Scientist: The target is a nuclear transport factor 2 family protein from a Planococcus species, possibly just one domain of it.

Target: MAIMKTRDFFEQVNQAFLDNDTSFIKENVTEDVVWTMAGEGVIRGKTAFVEFMEKMGMGDDRDGTLTIDNIITEGPQTAVIGKMTGTMEGTMKTYLYCDIYLLDEQQNGKIKELTSFVTEMKE

Starting 84-residue minibinder: SKKRRASKAKLAALAEILEAILEENPGVNSKKEVREAIAVYIREKLKLPEFFSLGHVKVLEDYYEEDPDETLEELIEEIREDIQ

The two are predicted to dock like this:
Amino acid sequence: MAIMKTRDFFEQVNQAFLDNDTSFIKENVTEDVVWTMAGEGVIRGKTAFVEFMEKMGMGDDRDGTLTIDNIITEGPQTAVIGKMTGTMEGTMKTYLYCDIYLLDEQQNGKIKELTSFVTEMKE
Amino acid sequence: SKKRRASKAKLAALAEILEAILEENPGVNSKKEVREAIAVYIREKLKLPEFFSLGHVKVLEDYYEEDPDETLEELIEEIREDIQ
Repeated sequence: MAIMKTRDFFEQVNQAFLDNDTSFIKENVTEDVVWTMAGEGVIRGKTAFVEFMEKMGMGDDRDGTLTIDNIITEGPQTAVIGKMTGTMEGTMKTYLYCDIYLLDEQQNGKIKELTSFVTEMKE
Repeated sequence: SKKRRASKAKLAALAEILEAILEENPGVNSKKEVREAIAVYIREKLKLPEFFSLGHVKVLEDYYEEDPDETLEELIEEIREDIQ
């Protein structure tokens, strides 16, 4: 049986990234989760994932946003597509992102793999 | 203030990045140069999307508001003091 998550779940994941809510992440990823940042690098395991969020997370009193424009599901994978904004050097910057989730049916739909594509939108 | 909300883990990670920048680029001191160097470091050394510099930029703004002309070395020292 395929585990499907709603838009509300992916909104919660995005909010956890914005808020640096490592408790939500701990509850919703597998021990052997893999986070691939396409063309960049790979974070392997829940411990490393949480440590990355603690060290590199965006959670602050910020003006940043992380919105969802579309969700596309094919088989066991879901692509969440949207925009991320933040202020850099006094200038608001916007990034287009695609996060592809693979959920683990054996672990009640915990995130087993996340692959992120991010590119800056000029102007 | 926003720097008072940054965790010691985040401050330590930022200090490590700035220390690496100082070692490789001893002439980098201006606020603009430091911010650009952080973005490059994240992309090239850490192999992460540059947007992960956004949280560090916010922390840096707090330090530069207090001392706009501080050097990179002085900035690192202040961050390390705040971790203690």

What is the site like?

Colleague: It spans strands, loops and a helical stretch, mixing methionines and aromatics with charged residues. All structures and binding changes here are computed predictions, not measurements.

Scientist: The first step edits the binder with Ser7Glu + Ser53Ile, in a loop and helix 3. What happens?

Colleague: The start has no reliable placement on the target, so neither serine has known contacts. Predicted binding is essentially unchanged. The variant also fails to settle, and the start remains the current lead.

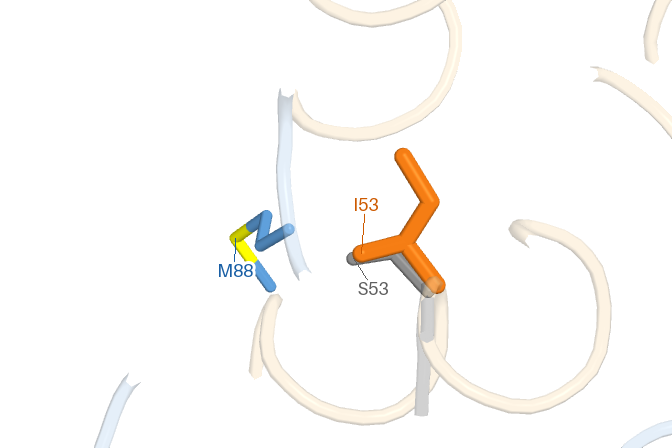
Ser53Ile near target Met88, with the old side chain gray, the new one orange and target residues blue. In every panel, a dashed line is a polar contact in that particular model; a bond that most other predictions lack is treated as absent in the text.

Scientist: What about Ala39Ile + Leu48Val, in helix 2 and the following loop?

Colleague: Neither has a known partner yet. Predicted binding is stronger, making this the current lead. A defined pose emerges, with Ile39 against target Met88 and Val48 against target Met37 and Phe52. These two hydrophobic contacts may anchor it.

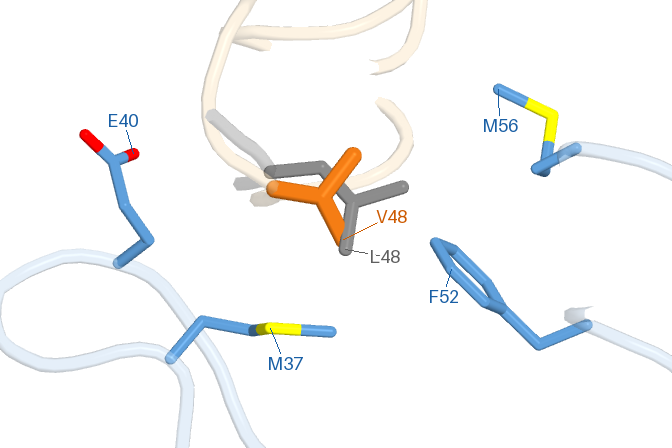
Leu48Val with target Met37, Glu40, Phe52 and Met56.

Scientist: And Ala6Val + Ile42Ser + Phe51Val + Val57Leu?

Colleague: Ala6 grazes target Asp60, Ile42 meets target Met56, Phe51 rests on target Met84 and Tyr95, and Val57 touches target Met88. The predicted loss is large, and the pose becomes uncertain. Polar serine beside a methionine is one plausible cause among the four edits.

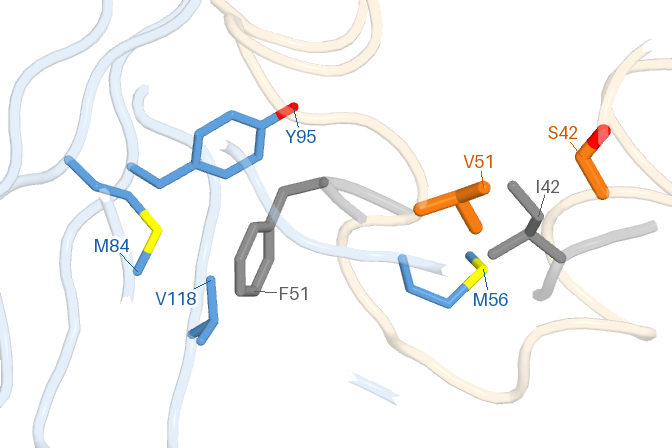
Phe51Val and Ile42Ser, laid onto the earlier design's pose, with target Met56, Met84, Tyr95 and Val118.

Scientist: How does Phe51Ile + Leu54Ala fare in helix 3?

Colleague: Phe51 contacts target Met84 and Tyr95, while Leu54 covers target Gly86, Met88 and Tyr95. Predicted affinity hardly moves, so the current lead stays. Ile51 keeps both partners, but Ala54 only brushes target Thr87 and Met88. Binder Phe52 loses target Met37, while binder Glu50 reaches target Met88, perhaps compensating.

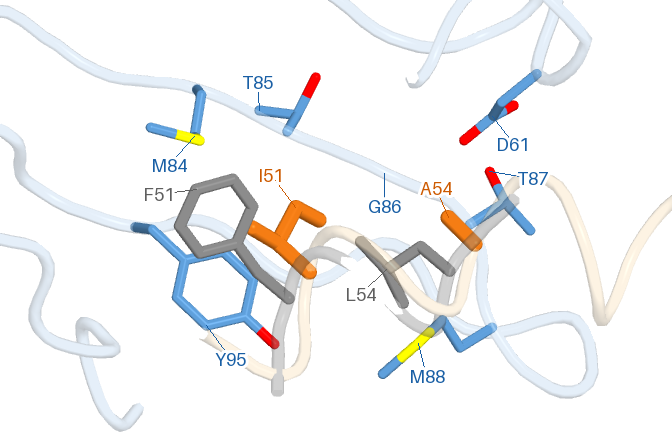
Phe51Ile and Leu54Ala with target Met84, Gly86, Thr87, Met88 and Tyr95.

Scientist: What does Lys10Trp + His56Glu do?

Colleague: Lys10 hydrogen-bonds to the backbone of target Gly57. His56 does likewise with target Lys55 and leans on target Met56. Predicted affinity falls sharply, and no dependable pose remains. Glutamate cannot donate histidine's hydrogen bond, and tryptophan may be too bulky.

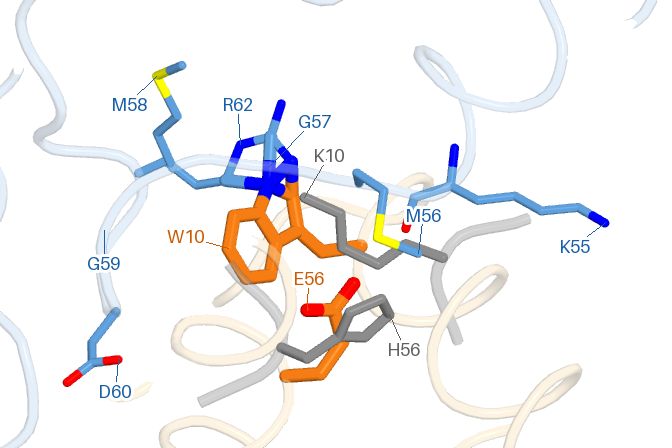
Lys10Trp and His56Glu with target Lys55, Met56, Gly57 and Asp60.

Scientist: Take Ile39Glu + His56Gln + Glu70Leu + Glu73Arg.

Colleague: Ile39 touches target Met88, His56 holds target Lys55 and Met56, and both glutamates lack lasting contacts. The predicted effect is negative. Gln56 preserves the hydrogen bond but loses Met56, Glu39 scarcely reaches Met88, and Leu70 and Arg73 find no partner. Poorer packing against both methionines probably matters.

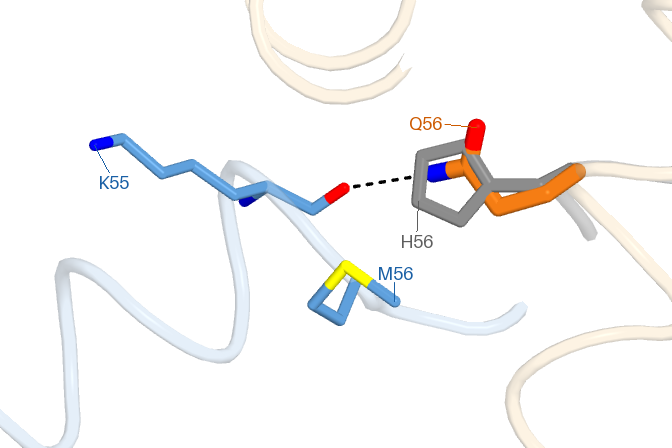
His56Gln with target Lys55 and Met56.

Scientist: And Ala13Asp + His56Gln?

Colleague: Ala13, in helix 1, sits against target Lys55, whose backbone His56 bonds to. This is expected to hurt badly, and the placement is lost. Since the previous Gln56 variant keeps its pose, suspicion falls on aspartate, whose charge may be costly in a close-packed spot.

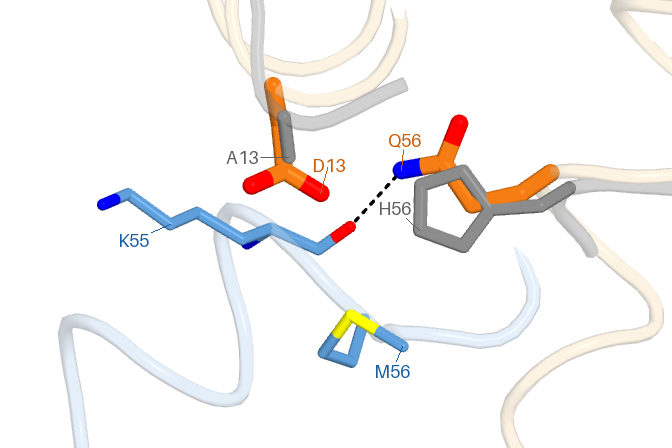
His56Gln and Ala13Asp with target Lys55 and Met56.

Scientist: What comes of Val48Ile + Glu61Asp?

Colleague: Val48 contacts target Met37 and Phe52. Glu61, in helix 3, bonds to the backbone of target Glu89 despite their like charges. Predicted binding is weaker. Ile48 retains only Phe52, and the shorter Asp61 loses contact. Binder Leu46 and Leu54 also slip off target Met56 and Gly86, respectively, suggesting a shifted fit.

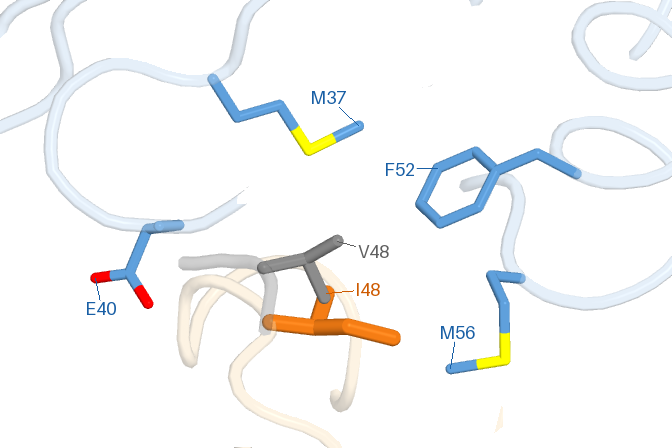
Val48Ile with target Met37, Glu40, Phe52 and Met56.

Scientist: Consider Ala9Leu + Leu46Ile + Phe51Trp + Glu61Tyr.

Colleague: In order, the old residues touch target Glu54, Met56, the Met84 and Tyr95 pair, and Glu89. The result is a predicted loss. Leu9 and Ile46 keep their partners, and Trp51 adds target Met58 and Val118. However, Tyr61 disengages and binder Leu54 loses target Gly86, which may outweigh those additions.

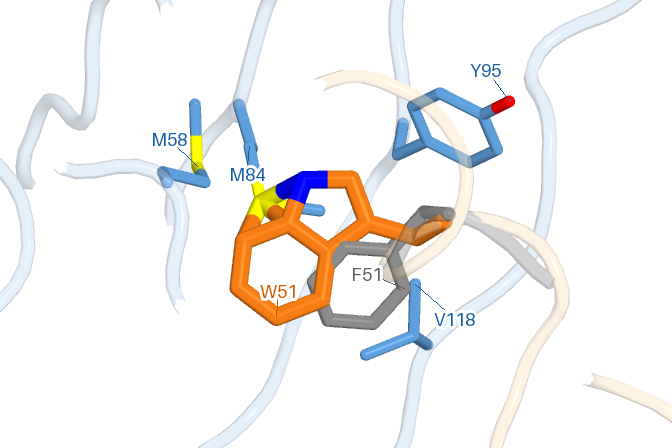
Phe51Trp with target Met58, Met84, Tyr95 and Val118.

Scientist: How about Ala12Glu + Lys47Arg + Phe51Val + Leu54Phe?

Colleague: Ala12 has no regular partner, and loop residue Lys47 makes a backbone-to-backbone hydrogen bond with target Gly41. Phe51 and Leu54 share target Tyr95 and touch its neighbors. Predicted affinity rises, and this becomes the current lead.

Arg47 keeps the backbone bond and adds a salt bridge to target Glu40, which binder Pro49 leaves. Val51 retains its partners, Phe54 adds target Lys93, and binder Glu50 now hydrogen-bonds to target Tyr95. Glu12 remains free. The salt bridge and broader aromatic packing may both contribute.

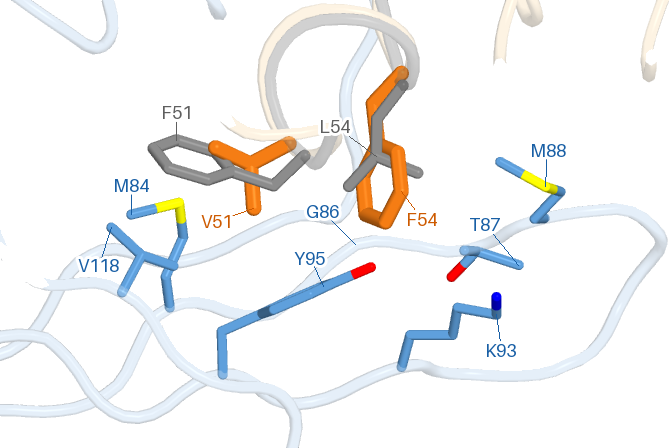
Leu54Phe and Phe51Val with target Met84, Gly86, Met88, Lys93 and Tyr95.

Scientist: What follows from Lys10Tyr + Arg35Gln + Arg43Lys + Glu50Met?

Colleague: Lys10 and Arg35 now form salt bridges with target Asp60 and Glu89, respectively. Arg43 skims target Glu40, and Glu50 bonds to target Tyr95. Predicted affinity falls. Tyr10 lies on target Lys55 and Met56, and Lys43 pairs with Glu40, but that seems insufficient to replace the two earlier salt bridges and the Tyr95 bond.

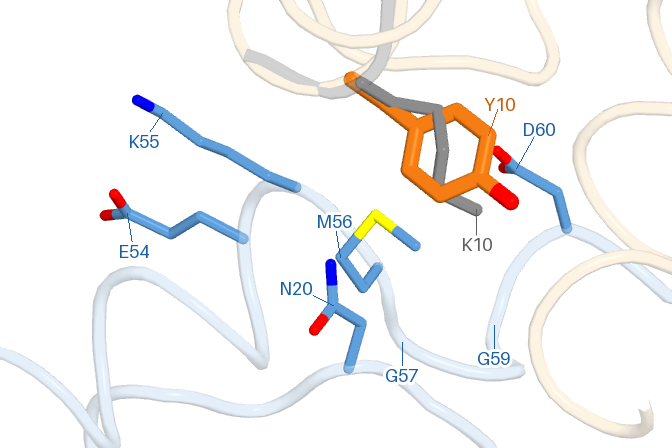
Lys10Tyr with target Lys55, Met56, Gly57 and Asp60.

Scientist: And Val51Trp alone?

Colleague: Val51 nestles against target Met84 and Tyr95. The edit is expected to hurt. Trp51 keeps both and adds target Val118, so the contacts don't explain the result. The large ring may fit awkwardly.

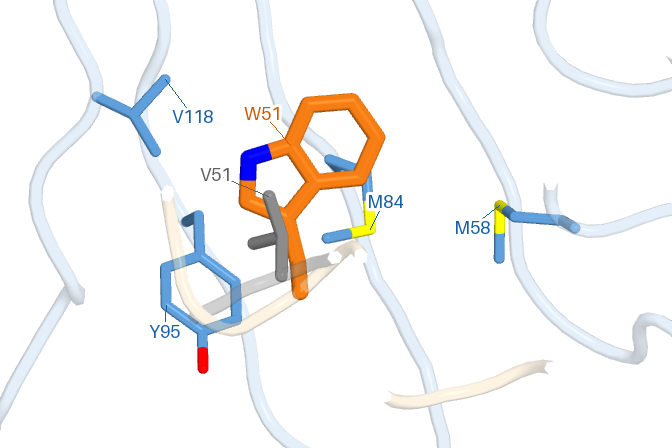
Val51Trp with target Met58, Met84, Tyr95 and Val118.

Scientist: Then Val51Ile, at the same spot?

Colleague: Again starting from valine against target Met84 and Tyr95, the predicted effect is neutral, and valine stays. Isoleucine touches the same pair, suggesting that either modest branched side chain suffices.

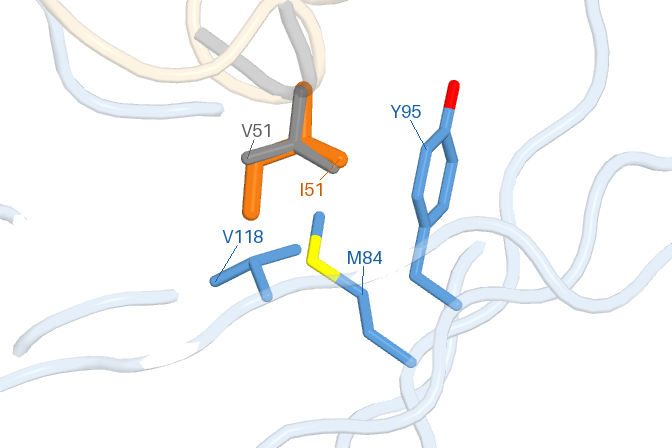
Val51Ile with target Met84, Tyr95 and Val118.

Scientist: What about Arg5Ser + Ala13Arg + Ile42Lys + Leu46Ala?

Colleague: Arg5 has no consistent contact, Ala13 touches target Lys55, and Ile42 and Leu46 both press on target Met56. Predicted binding is much weaker, with no trustworthy pose. The edits likely strip hydrophobic cover from Met56 while bringing positive charge near Lys55.

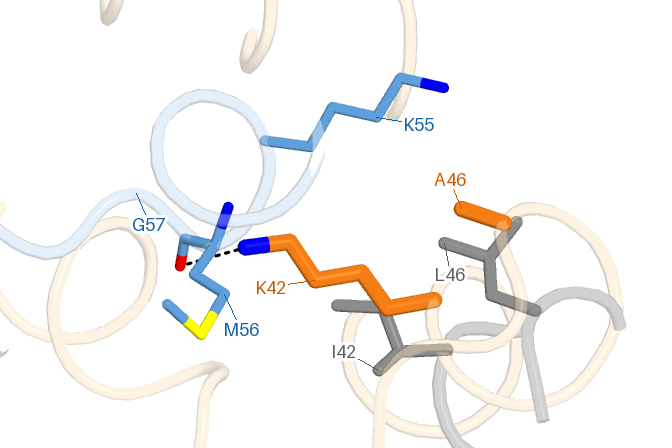
Ile42Lys and Leu46Ala with target Lys55, Met56 and Gly57.

Scientist: How does Ala9Pro do?

Colleague: Ala9 lies against target Glu54, early in the binder's helix 1. There is a predicted gain, so the current lead takes Pro9. Its partner is unchanged, leaving no obvious explanation in the contacts. Proline is often tolerated in a helix's first turn and may steady the backbone here.

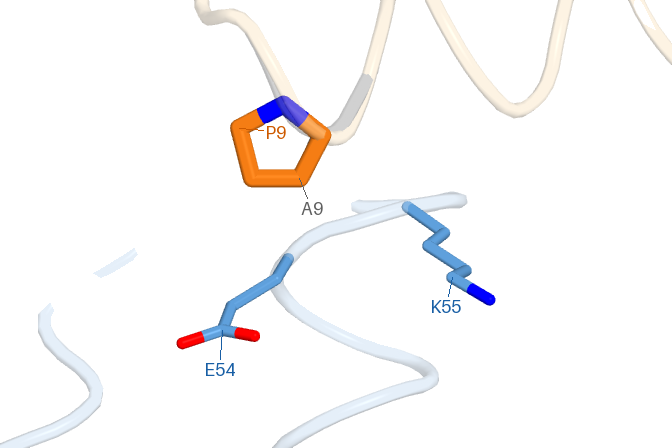
Ala9Pro with target Glu54 and Lys55.

Scientist: And Glu36Arg + Ser53Ala?

Colleague: Glu36, in helix 2, has no persistent partner, and Ser53 just brushes target Met88. Predicted binding stays level, and neither edit is kept. Neither replacement engages the target, so these positions appear peripheral.

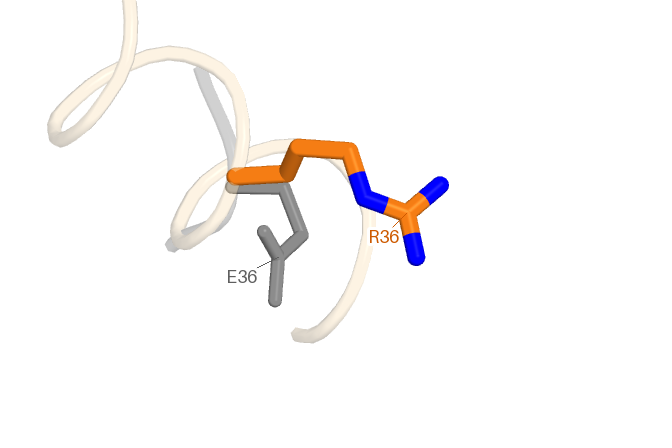
Glu36Arg, with no target residue close enough to be drawn.

Scientist: What happens with Ile42Val + Val59Ile?

Colleague: Ile42 rests on target Met56, while Val59, in helix 3, makes no lasting contact. The predicted effect is positive, giving a new current lead. Val42 keeps Met56, and Ile59 grazes target Asp60. Binder Ile17 now reaches target Met56 and binder Arg35 lies against target Met88, perhaps because the helices settle more snugly.

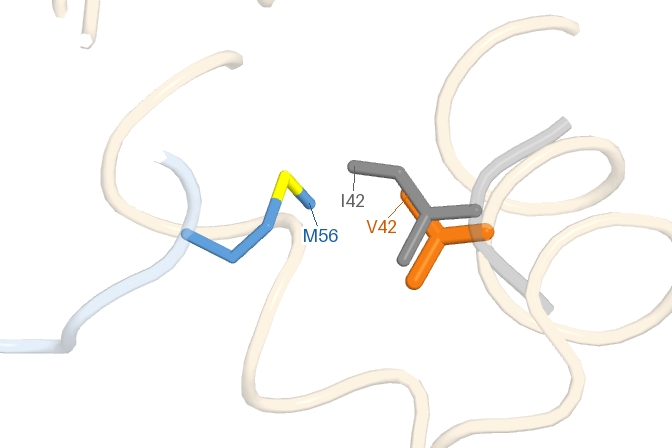
Ile42Val with target Met56.

Scientist: What does the charge reversal Arg35Glu do?

Colleague: Arg35 touches target Met88 and forms a salt bridge with target Glu89. Predicted affinity is about the same, so arginine stays. Glu35 only skims Glu89, and binder Glu50 loses a salt bridge to target Lys93. These bridges may contribute little, or be offset as binder Glu61 moves away from the like charge of Glu89.

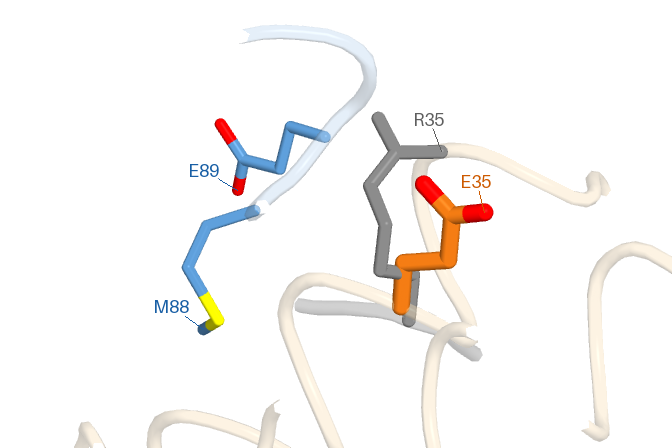
Arg35Glu with target Met88 and Glu89.

Scientist: And Lys2Arg + Gly55Asn?

Colleague: Neither Lys2, near the terminus, nor Gly55, in helix 3, regularly touches the target. No real change in binding is predicted, and the current lead stands. Arg2 stays free, while Asn55 hydrogen-bonds to the backbone of target Gly57 and Met58. Binder Lys10 loses its Gly57 bond and binder Arg35 leaves target Met88, so the changes may cancel.

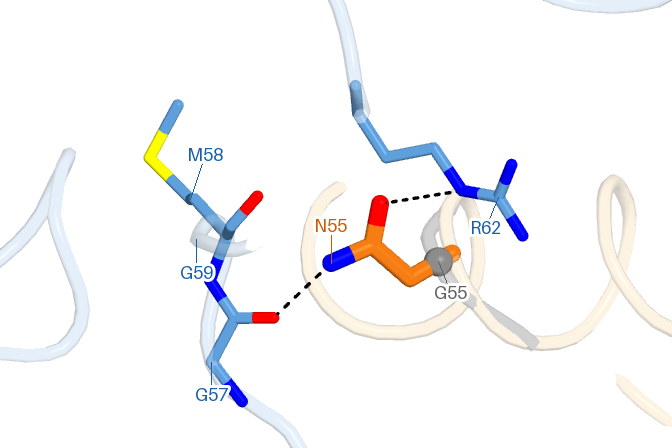
Gly55Asn with target Gly57, Met58, Gly59 and Arg62.

Scientist: Which design comes out best overall?

Colleague: The one carrying Ala9Pro + Ala12Glu + Ala39Ile + Ile42Val + Lys47Arg + Leu48Val + Phe51Val + Leu54Phe + Val59Ile. Its modelled interface is well defined, and predicted binding is far stronger than at the start.

Final sequence: SKKRRASKPKLEALAEILEAILEENPGVNSKKEVREAIIVYVREKLRVPEVFSFGHVKILEDYYEEDPDETLEELIEEIREDIQ

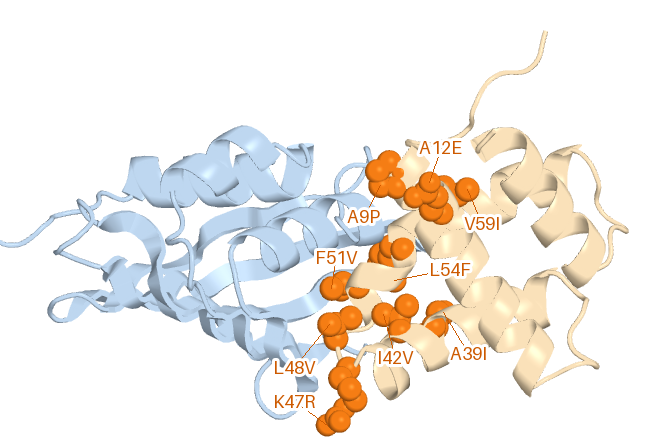
The whole final complex, with the target pale blue, the binder pale orange and side chains that differ from the start as orange spheres.

Scientist: So what does this target want from a binder?

Colleague: The predictions favor hydrophobic cover for its methionines. Binder Ile17, Val42, Leu46 and His56 surround target Met56. Binder Ile39, Phe54 and Val57 cover target Met88, while binder Val48, Pro49 and Phe52 meet target Met37. Binder position 51, facing target Met84 and Tyr95, suits valine or isoleucine, and position 9 favors proline over alanine.

Polar contacts complete the modelled fit. Binder Lys10 pairs with target Asp60, binder Arg47 with target Glu40, and binder Glu50 with target Lys93 and Tyr95, while binder His56 bonds to the backbone of target Lys55. The salt bridge from binder Arg35 appears dispensable.

On the binder, the predictions argue against tryptophan at 51. More tentatively, because those edits come in groups, they disfavor charge at 13, polar side chains at 39 and 42, shrinking Leu46, and replacing Lys10 or His56.